Q: What surface does this nanobody cover on its target, a DNA-packaging protein from Planococcaceae?

The target sequence is: MAMTLDELKIRINATADDLVLQTKLDDAIDFVCGYLHRTFNDEKPMPLKVKRIVAKYVQSELTFTDGIKSESIDGLSQTFESKSERDNAIKAELRSTGLRKFAWYRG

The starting nanobody is: QLQLVESGGGLVQAGGSLRLSCTASGSAYAMGWFRQGPGKEREFVAYINLIGGSKYYADSVKGRFTISRDNAKNTLYLQMNSLKSEDTAVYYCAAEYTVKGEDKGVWGKGTRVTVSS

The two are predicted to dock like this:
């Protein structure tokens, strides 16, 4: 499993129930893994720097959905004007990890 | 749009070496080499993530080819050693870069490598 709900909860300040959080976690993992062109599992676990970015994605999703103003939590409190702006910011962070495989690489 | 210019292709005997170059007109975050042999689809050869410097190679070239870069000149290199007839192909430089936060990809026009036996 790439990232657990408990691991998410440690990293974000959220009031949503577990079903909502699990759904947003799954969506965030799909976005992140799709952009990196990588799969994380027990043999290749997700690095901590990627887990932090996944958590940031989920926190932003909660802000868009619930209309909750972001609270300051070490690098997780960021307000975006649009989902497109958020996606571009998350992609820039993912690029900075050095883990993104080239788009045409299927190795 | 980012421009890529390849050079260094030519005719070389099997067992020989050749060095390809690719000069980019601006910054990219990843660059690589692909190739297309006669009657084949374009295939991955090597790439470098320019953030952090991680390098990746196709299994068919590991240990024989080395990718490297010169950041001061925005130039990517492919050192090809122990060349085989199977390496005969048009070699394309490729790059990924961003424009206003959006990912863009670009190819060069290619440089031909012929390995004679």
């Amino acid at each position: 499993m790439a990232m657990t709900l408990d691991e998410l909860k440690i990293r974000i300040n959220a009031t949503a129930d577990d079903l909502v959080l699990q759904t947003k976690l799954d969506d965030a993992i799909d976005f992140v893994c799709g952009y990196l062109h990588r799969t994380f599992n027990d043999e290749k676990p997700m690095p901590l720097k990627v887990k932090r970015i996944v958590a940031k994605y989920v926190q932003s999703e909660l802000t868009f959905t619930d209309g909750i103003k972001s609270e300051s939590i070490d690098g997780l409190s960021q307000t975006f004007e649009s989902k497109s702006e958020r996606d571009n910011a998350i992609k820039a962070e993912l690029r900075s990890t050095g883990l993104r495989k080239f788009a045409w690489y299927r190795g | 749009q980012l421009q890529l210019v390849e050079s260094g292709g030519g005719l070389v005997q099997a067992g020989g070496s050749l060095r390809l170059s690719c000069t980019a007109s601006g910054s990219a975050y990843a660059m690589g080499w692909f190739r297309q042999g006669p009657g084949k689809e374009r295939e991955f050869v090597a790439y470098i993530n320019l953030i952090g410097g991680s390098k990746y190679y196709a299994d068919s070239v590991k240990g024989r080819f080395t990718i490297s870069r010169d950041n001061a000149k925005n130039t990517l290199y492919l050192q090809m050693n122990s060349l085989k007839s199977e390496d005969t192909a048009v070699y394309y430089c490729a790059a990924e870069y961003t424009v206003k936060g959006e990912d863009k990809g670009v190819w060069g026009k290619g440089t031909r490598v012929t390995v004679s036996s």

A: It covers a helical patch around target Y35 and R95, and the adjoining loop from G98 to Y105, which offers exposed backbone, basic side chains and aromatic rings. Numbering is sequential along each chain and follows no antibody scheme. All structures and binding effects here are computed, with none measured experimentally.

Q: What does A30V do in the binder's CDR1?

A: It is predicted to bind worse. Alanine rests against target F102, whereas the valine mutant has no reliably modelled placement, so contacts cannot explain the loss. The start remains the reference, the best design so far.

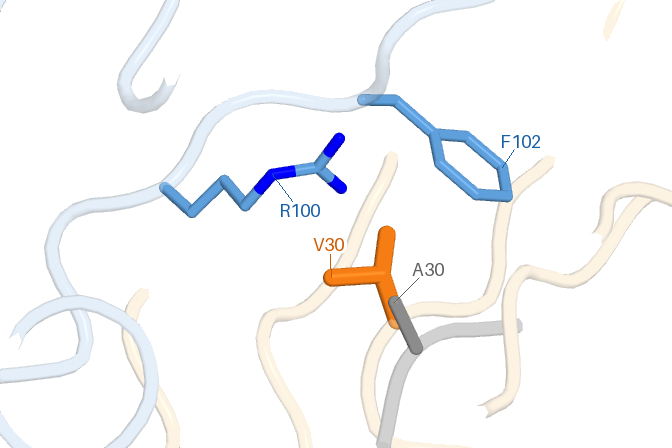
A30V near target R100 and F102, with the old side chain gray, the new one orange and target residues blue. Dashes in these pictures mark polar contacts in a single prediction; the text goes by what most predictions agree on, which may be fewer bonds.

Q: And G52S, in CDR2?

A: Predicted binding is improved. Glycine makes no lasting contact, while serine lies against target G98 and hydrogen-bonds to its backbone, probably helping to secure the loop. G52S joins the reference.

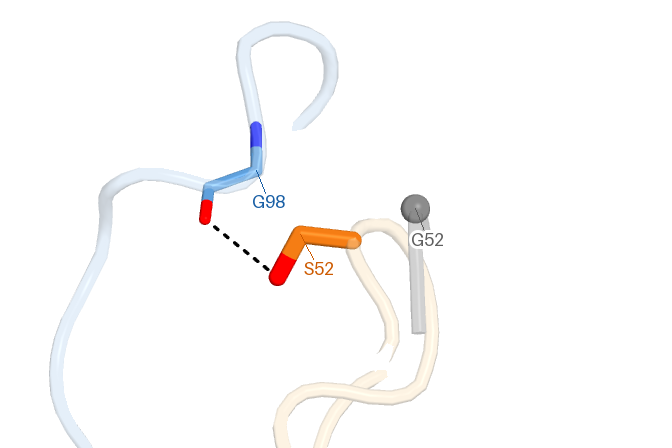
G52S beside target G98.

Q: What about G105K, in CDR3?

A: It is predicted to be neutral and is not kept. Lysine meets target W104, which glycine only grazes, but binder E96 loses its hold on target A103, among other shifts. Gains and losses may cancel.

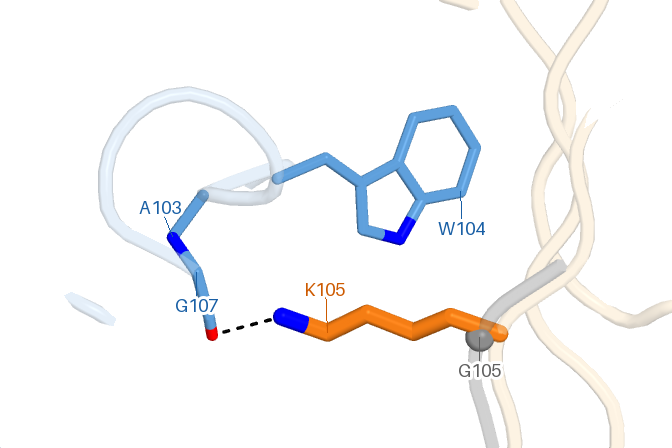
G105K with target A103, W104 and G107.

Q: How does A30I fare?

A: The modelled interface improves, and A30I is carried forward. Isoleucine keeps alanine's contact with target F102 and also reaches R100. Added nonpolar contact may help, though size alone cannot explain why valine goes the other way.

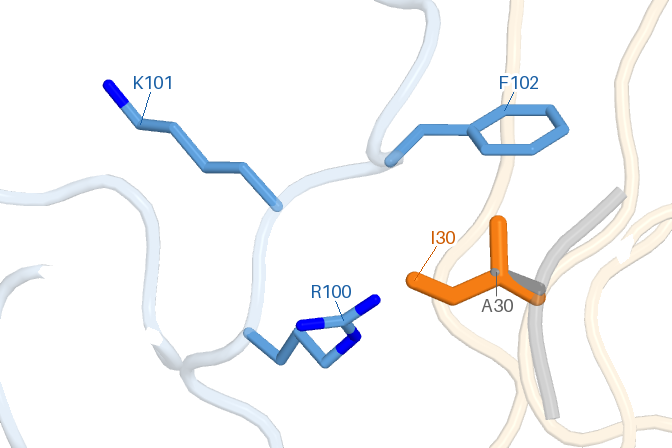
A30I with target R100, K101 and F102.

Q: What happens with Y47L, at the start of CDR2?

A: Predicted binding is greatly reduced. Tyrosine lies against target K101, F102 and Y105, and with leucine no dependable binding arrangement emerges. A broad, flat ring probably suits these neighbors better than a branched chain.

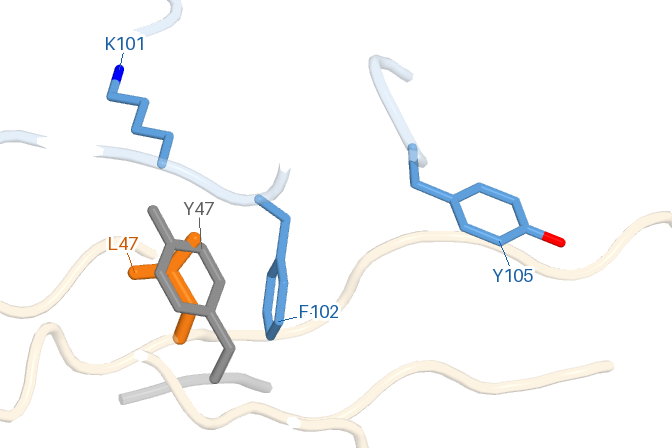
Y47L with target K101, F102 and Y105.

Q: And Y29P+V106Y, in CDR1 and CDR3?

A: The pair is computed to be highly unfavorable, leaving the binder's placement uncertain. In the reference, binder Y29 touches target R95 and hydrogen-bonds to R100, while binder V106 brushes target W104. Proline might distort CDR1, but the two effects cannot be separated.

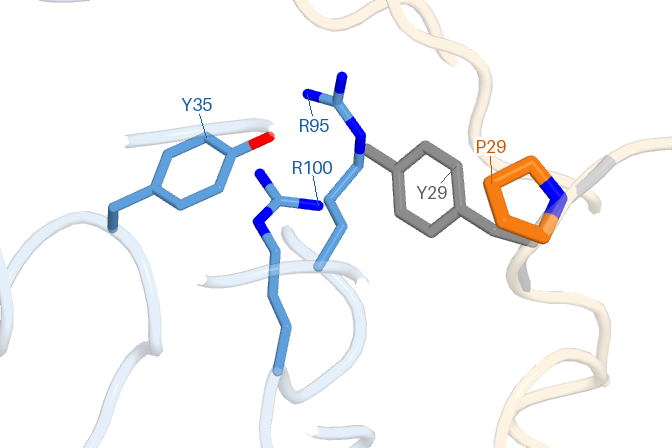
Y29P with target Y35, R95 and R100.

Q: What does A94V do at the base of CDR3?

A: The modelled interface deteriorates. Both side chains touch target F102 and W104, so the contacts give no clear reason. Space beside these rings may be too tight for valine.

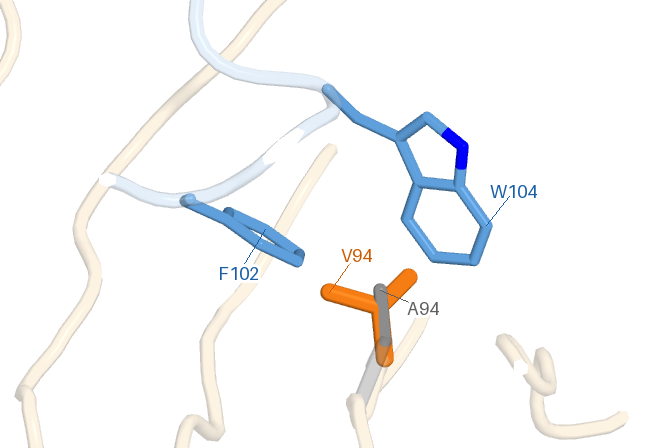
A94V beside target F102 and W104.

Q: How about N49L+S52L, in CDR2?

A: This mutant is predicted to bind far worse and has no trustworthy modelled placement. Binder N49 hydrogen-bonds to the backbone of target G98 and R100, and binder S52 to that of G98. Leucine side chains cannot form such bonds, a plausible cost at either position.

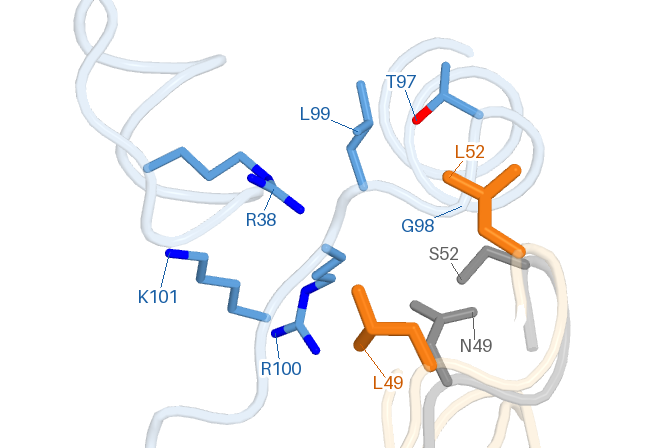
N49L+S52L with target R38 and the stretch from T97 to K101.

Q: And A94L+D103Q, in CDR3?

A: It is predicted to be strongly deleterious, with no convincing complex. Leucine may crowd target F102 and W104, where alanine fits. Glutamine removes the charge of binder D103, which forms a salt bridge with target R95 and a hydrogen bond with Y35. Either mutation could be responsible.

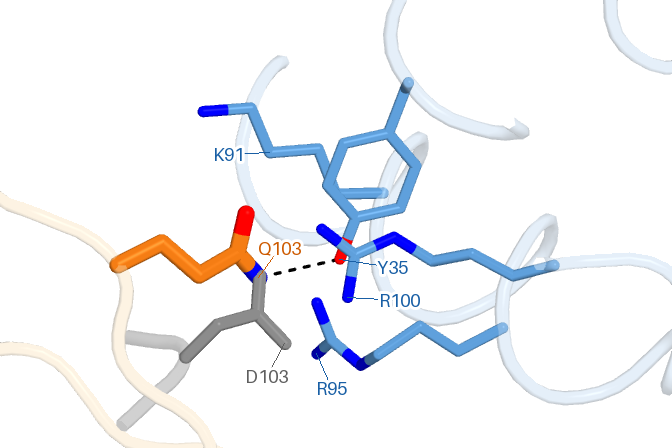
D103Q with target Y35, K91, R95 and R100.

Q: What does N49S do?

A: Predicted binding is sharply reduced. Serine scarcely reaches target G98, and asparagine's hydrogen bonds to the G98 and R100 backbone disappear. Although polar, serine seems too short to span the gap.

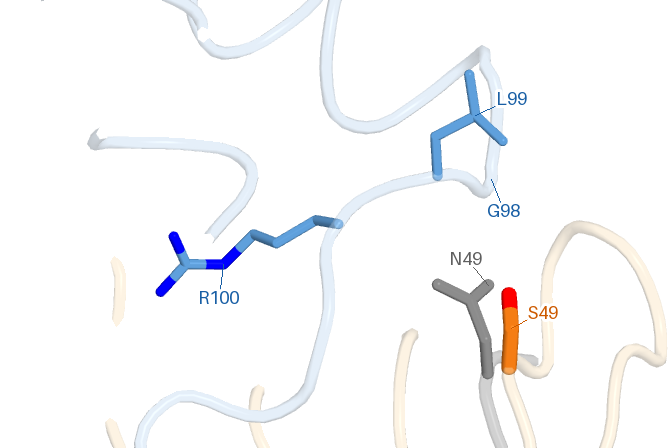
N49S with target G98, L99 and R100.

Q: What about E102V, in CDR3?

A: Predicted binding is essentially unchanged, so the reference stands. Glutamate has no stable partner on the target, and valine only skims target N88, suggesting a peripheral position.

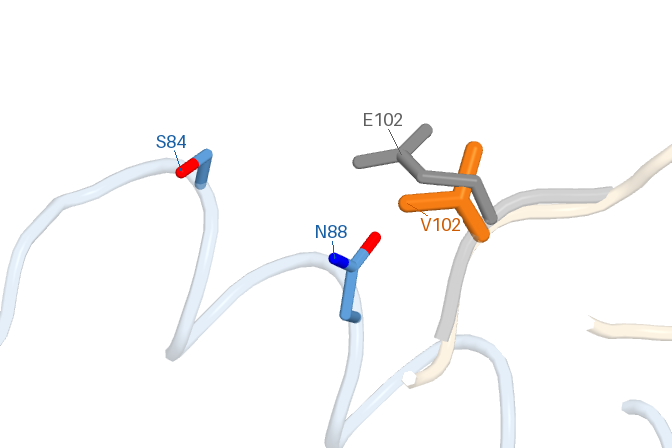
E102V near target S84 and N88.

Q: How does N49R fare?

A: The modelled interface deteriorates markedly. Arginine keeps the backbone bonds to target G98 and R100 and adds contact with L99. However, binder S52 loses its hydrogen bond to target G98, binder I51 its contact there, and binder Y47 its contact with target K101. The longer side chain appears to displace its neighbors.

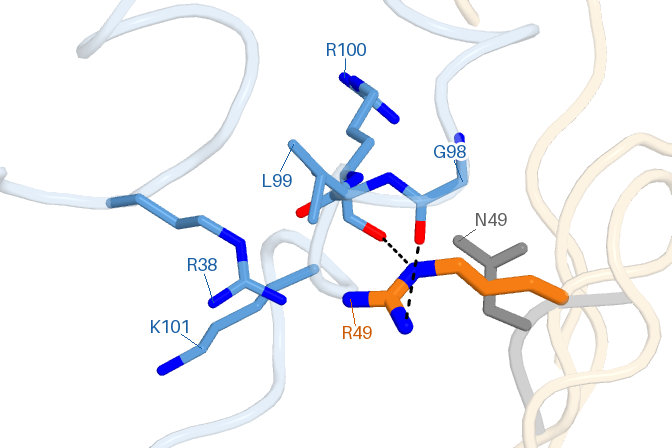
N49R with target R38 and the stretch from G98 to K101.

Q: And E102Q?

A: It is predicted to be neutral and is not adopted. Glutamine gains a hydrogen bond to target N88 that glutamate lacks. An exposed bond may add little because water competes for both partners.

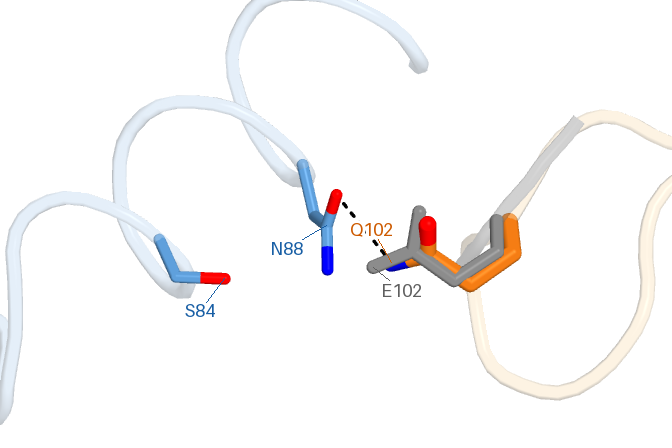
E102Q near target S84 and N88.

Q: What comes of Y29F+T98V, in CDR1 and CDR3?

A: The pair is computed to be favorable and enters the reference. Both positions shed a hydroxyl and still lie against target R95. The tyrosine's contacts with target R100 go, including a hydrogen bond, while binder D103 gains a salt bridge to that arginine. The new ion pair or more nonpolar packing along R95 may help, but neither mutation can be credited alone.

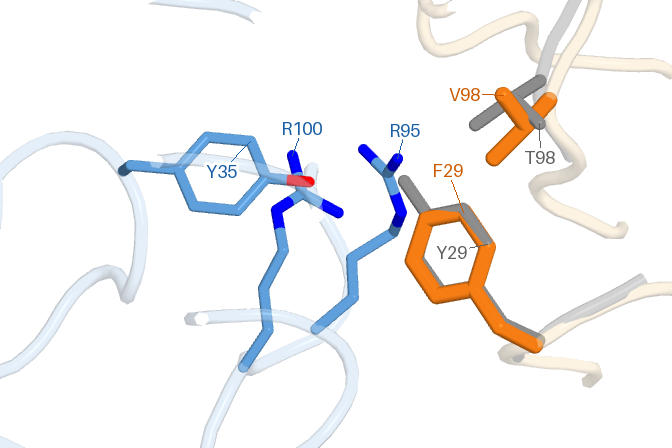
Y29F+T98V with target Y35, R95 and R100.

Q: What does Y47A do?

A: It is predicted to bind worse. Alanine retains contact with target F102 but loses K101 and Y105. Binder I30 and Y56 pick up target K101, apparently without making up the difference. As with leucine, the missing ring is the likely cost.

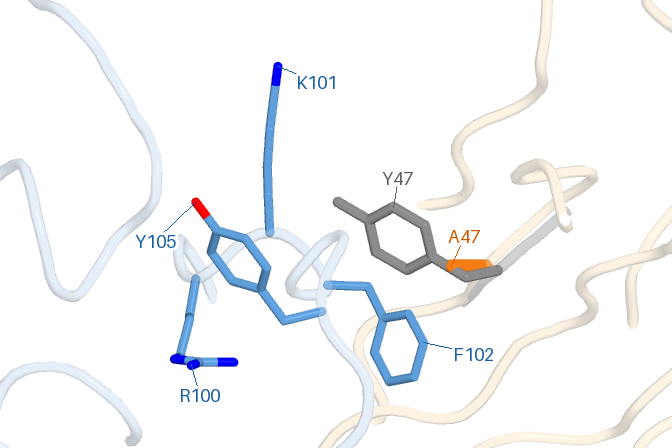
Y47A with target R100, K101, F102 and Y105.

Q: How about F29E?

A: It is computed to be very unfavorable. Both residues touch target R95, so the contacts alone do not explain it. Glutamate forms no salt bridge there, and a ring may simply offer the arginine a better surface.

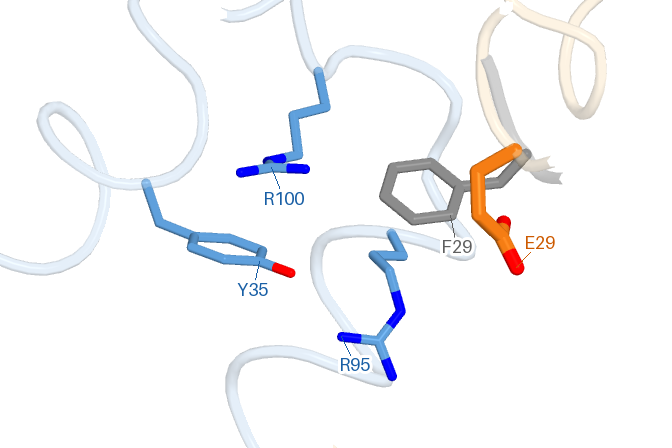
F29E with target Y35, R95 and R100.

Q: And E96M, in CDR3?

A: Predicted binding is reduced. Methionine touches target R100 and F102 but lacks glutamate's salt bridge to R100 and hydrogen bond to the A103 backbone. Binder F44 and Y47 also lose target Y105. Nonpolar contact seems a poor substitute for those polar links.

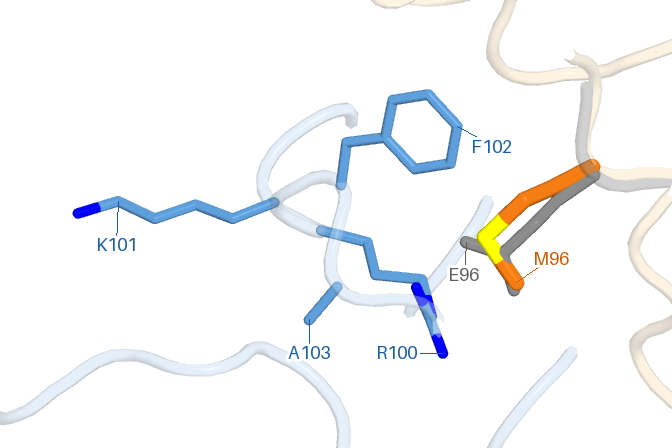
E96M with target R100, K101, F102 and A103.

Q: What does N49L do by itself?

A: It is predicted to be severely deleterious. Leucine sits against target G98 and R100 without asparagine's backbone hydrogen bonds. Similar size is apparently insufficient, and this mutation could account for much of the loss with N49L+S52L.

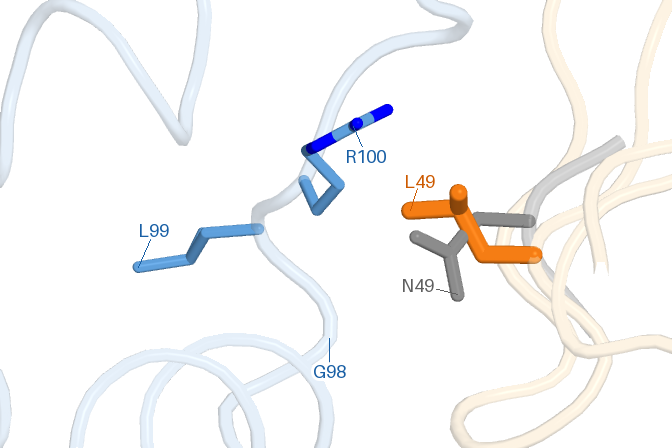
N49L with target G98, L99 and R100.

Q: Which design comes out best overall?

A: The one carrying Y29F+A30I+G52S+T98V, which has a confidently modelled interface and is predicted to bind far better than the start.

Its sequence is: QLQLVESGGGLVQAGGSLRLSCTASGSAFIMGWFRQGPGKEREFVAYINLISGSKYYADSVKGRFTISRDNAKNTLYLQMNSLKSEDTAVYYCAAEYVVKGEDKGVWGKGTRVTVSS

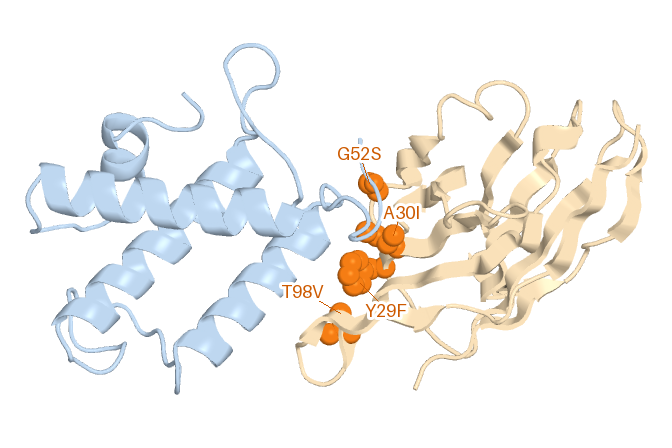
The whole final complex, with the target pale blue, the binder pale orange and side chains that differ from the start as orange spheres.

Q: What does this target want from a binder?

A: Along the backbone of target G98 and R100, the predictions favor compact hydrogen-bonding partners: asparagine at binder position 49 and serine at 52. Around target F102, W104 and Y105, they favor an aromatic ring at binder 47, isoleucine at 30 and a small alanine at 94. Binder F34, F44 and W107 complete that surface, though no mutant tests them.

Against target R95, the favored combination is binder F29 with V98. Acidic binder residues supply the salt bridges, E96 to target R100 and D103 to both arginines.

The predictions argue against serine, leucine or arginine at binder 49, losing the ring at 29 or 47, valine at 30, added bulk at 94 and methionine in place of the acid at 96. Extra contacts from binder positions 102 and 105 bring no predicted gain.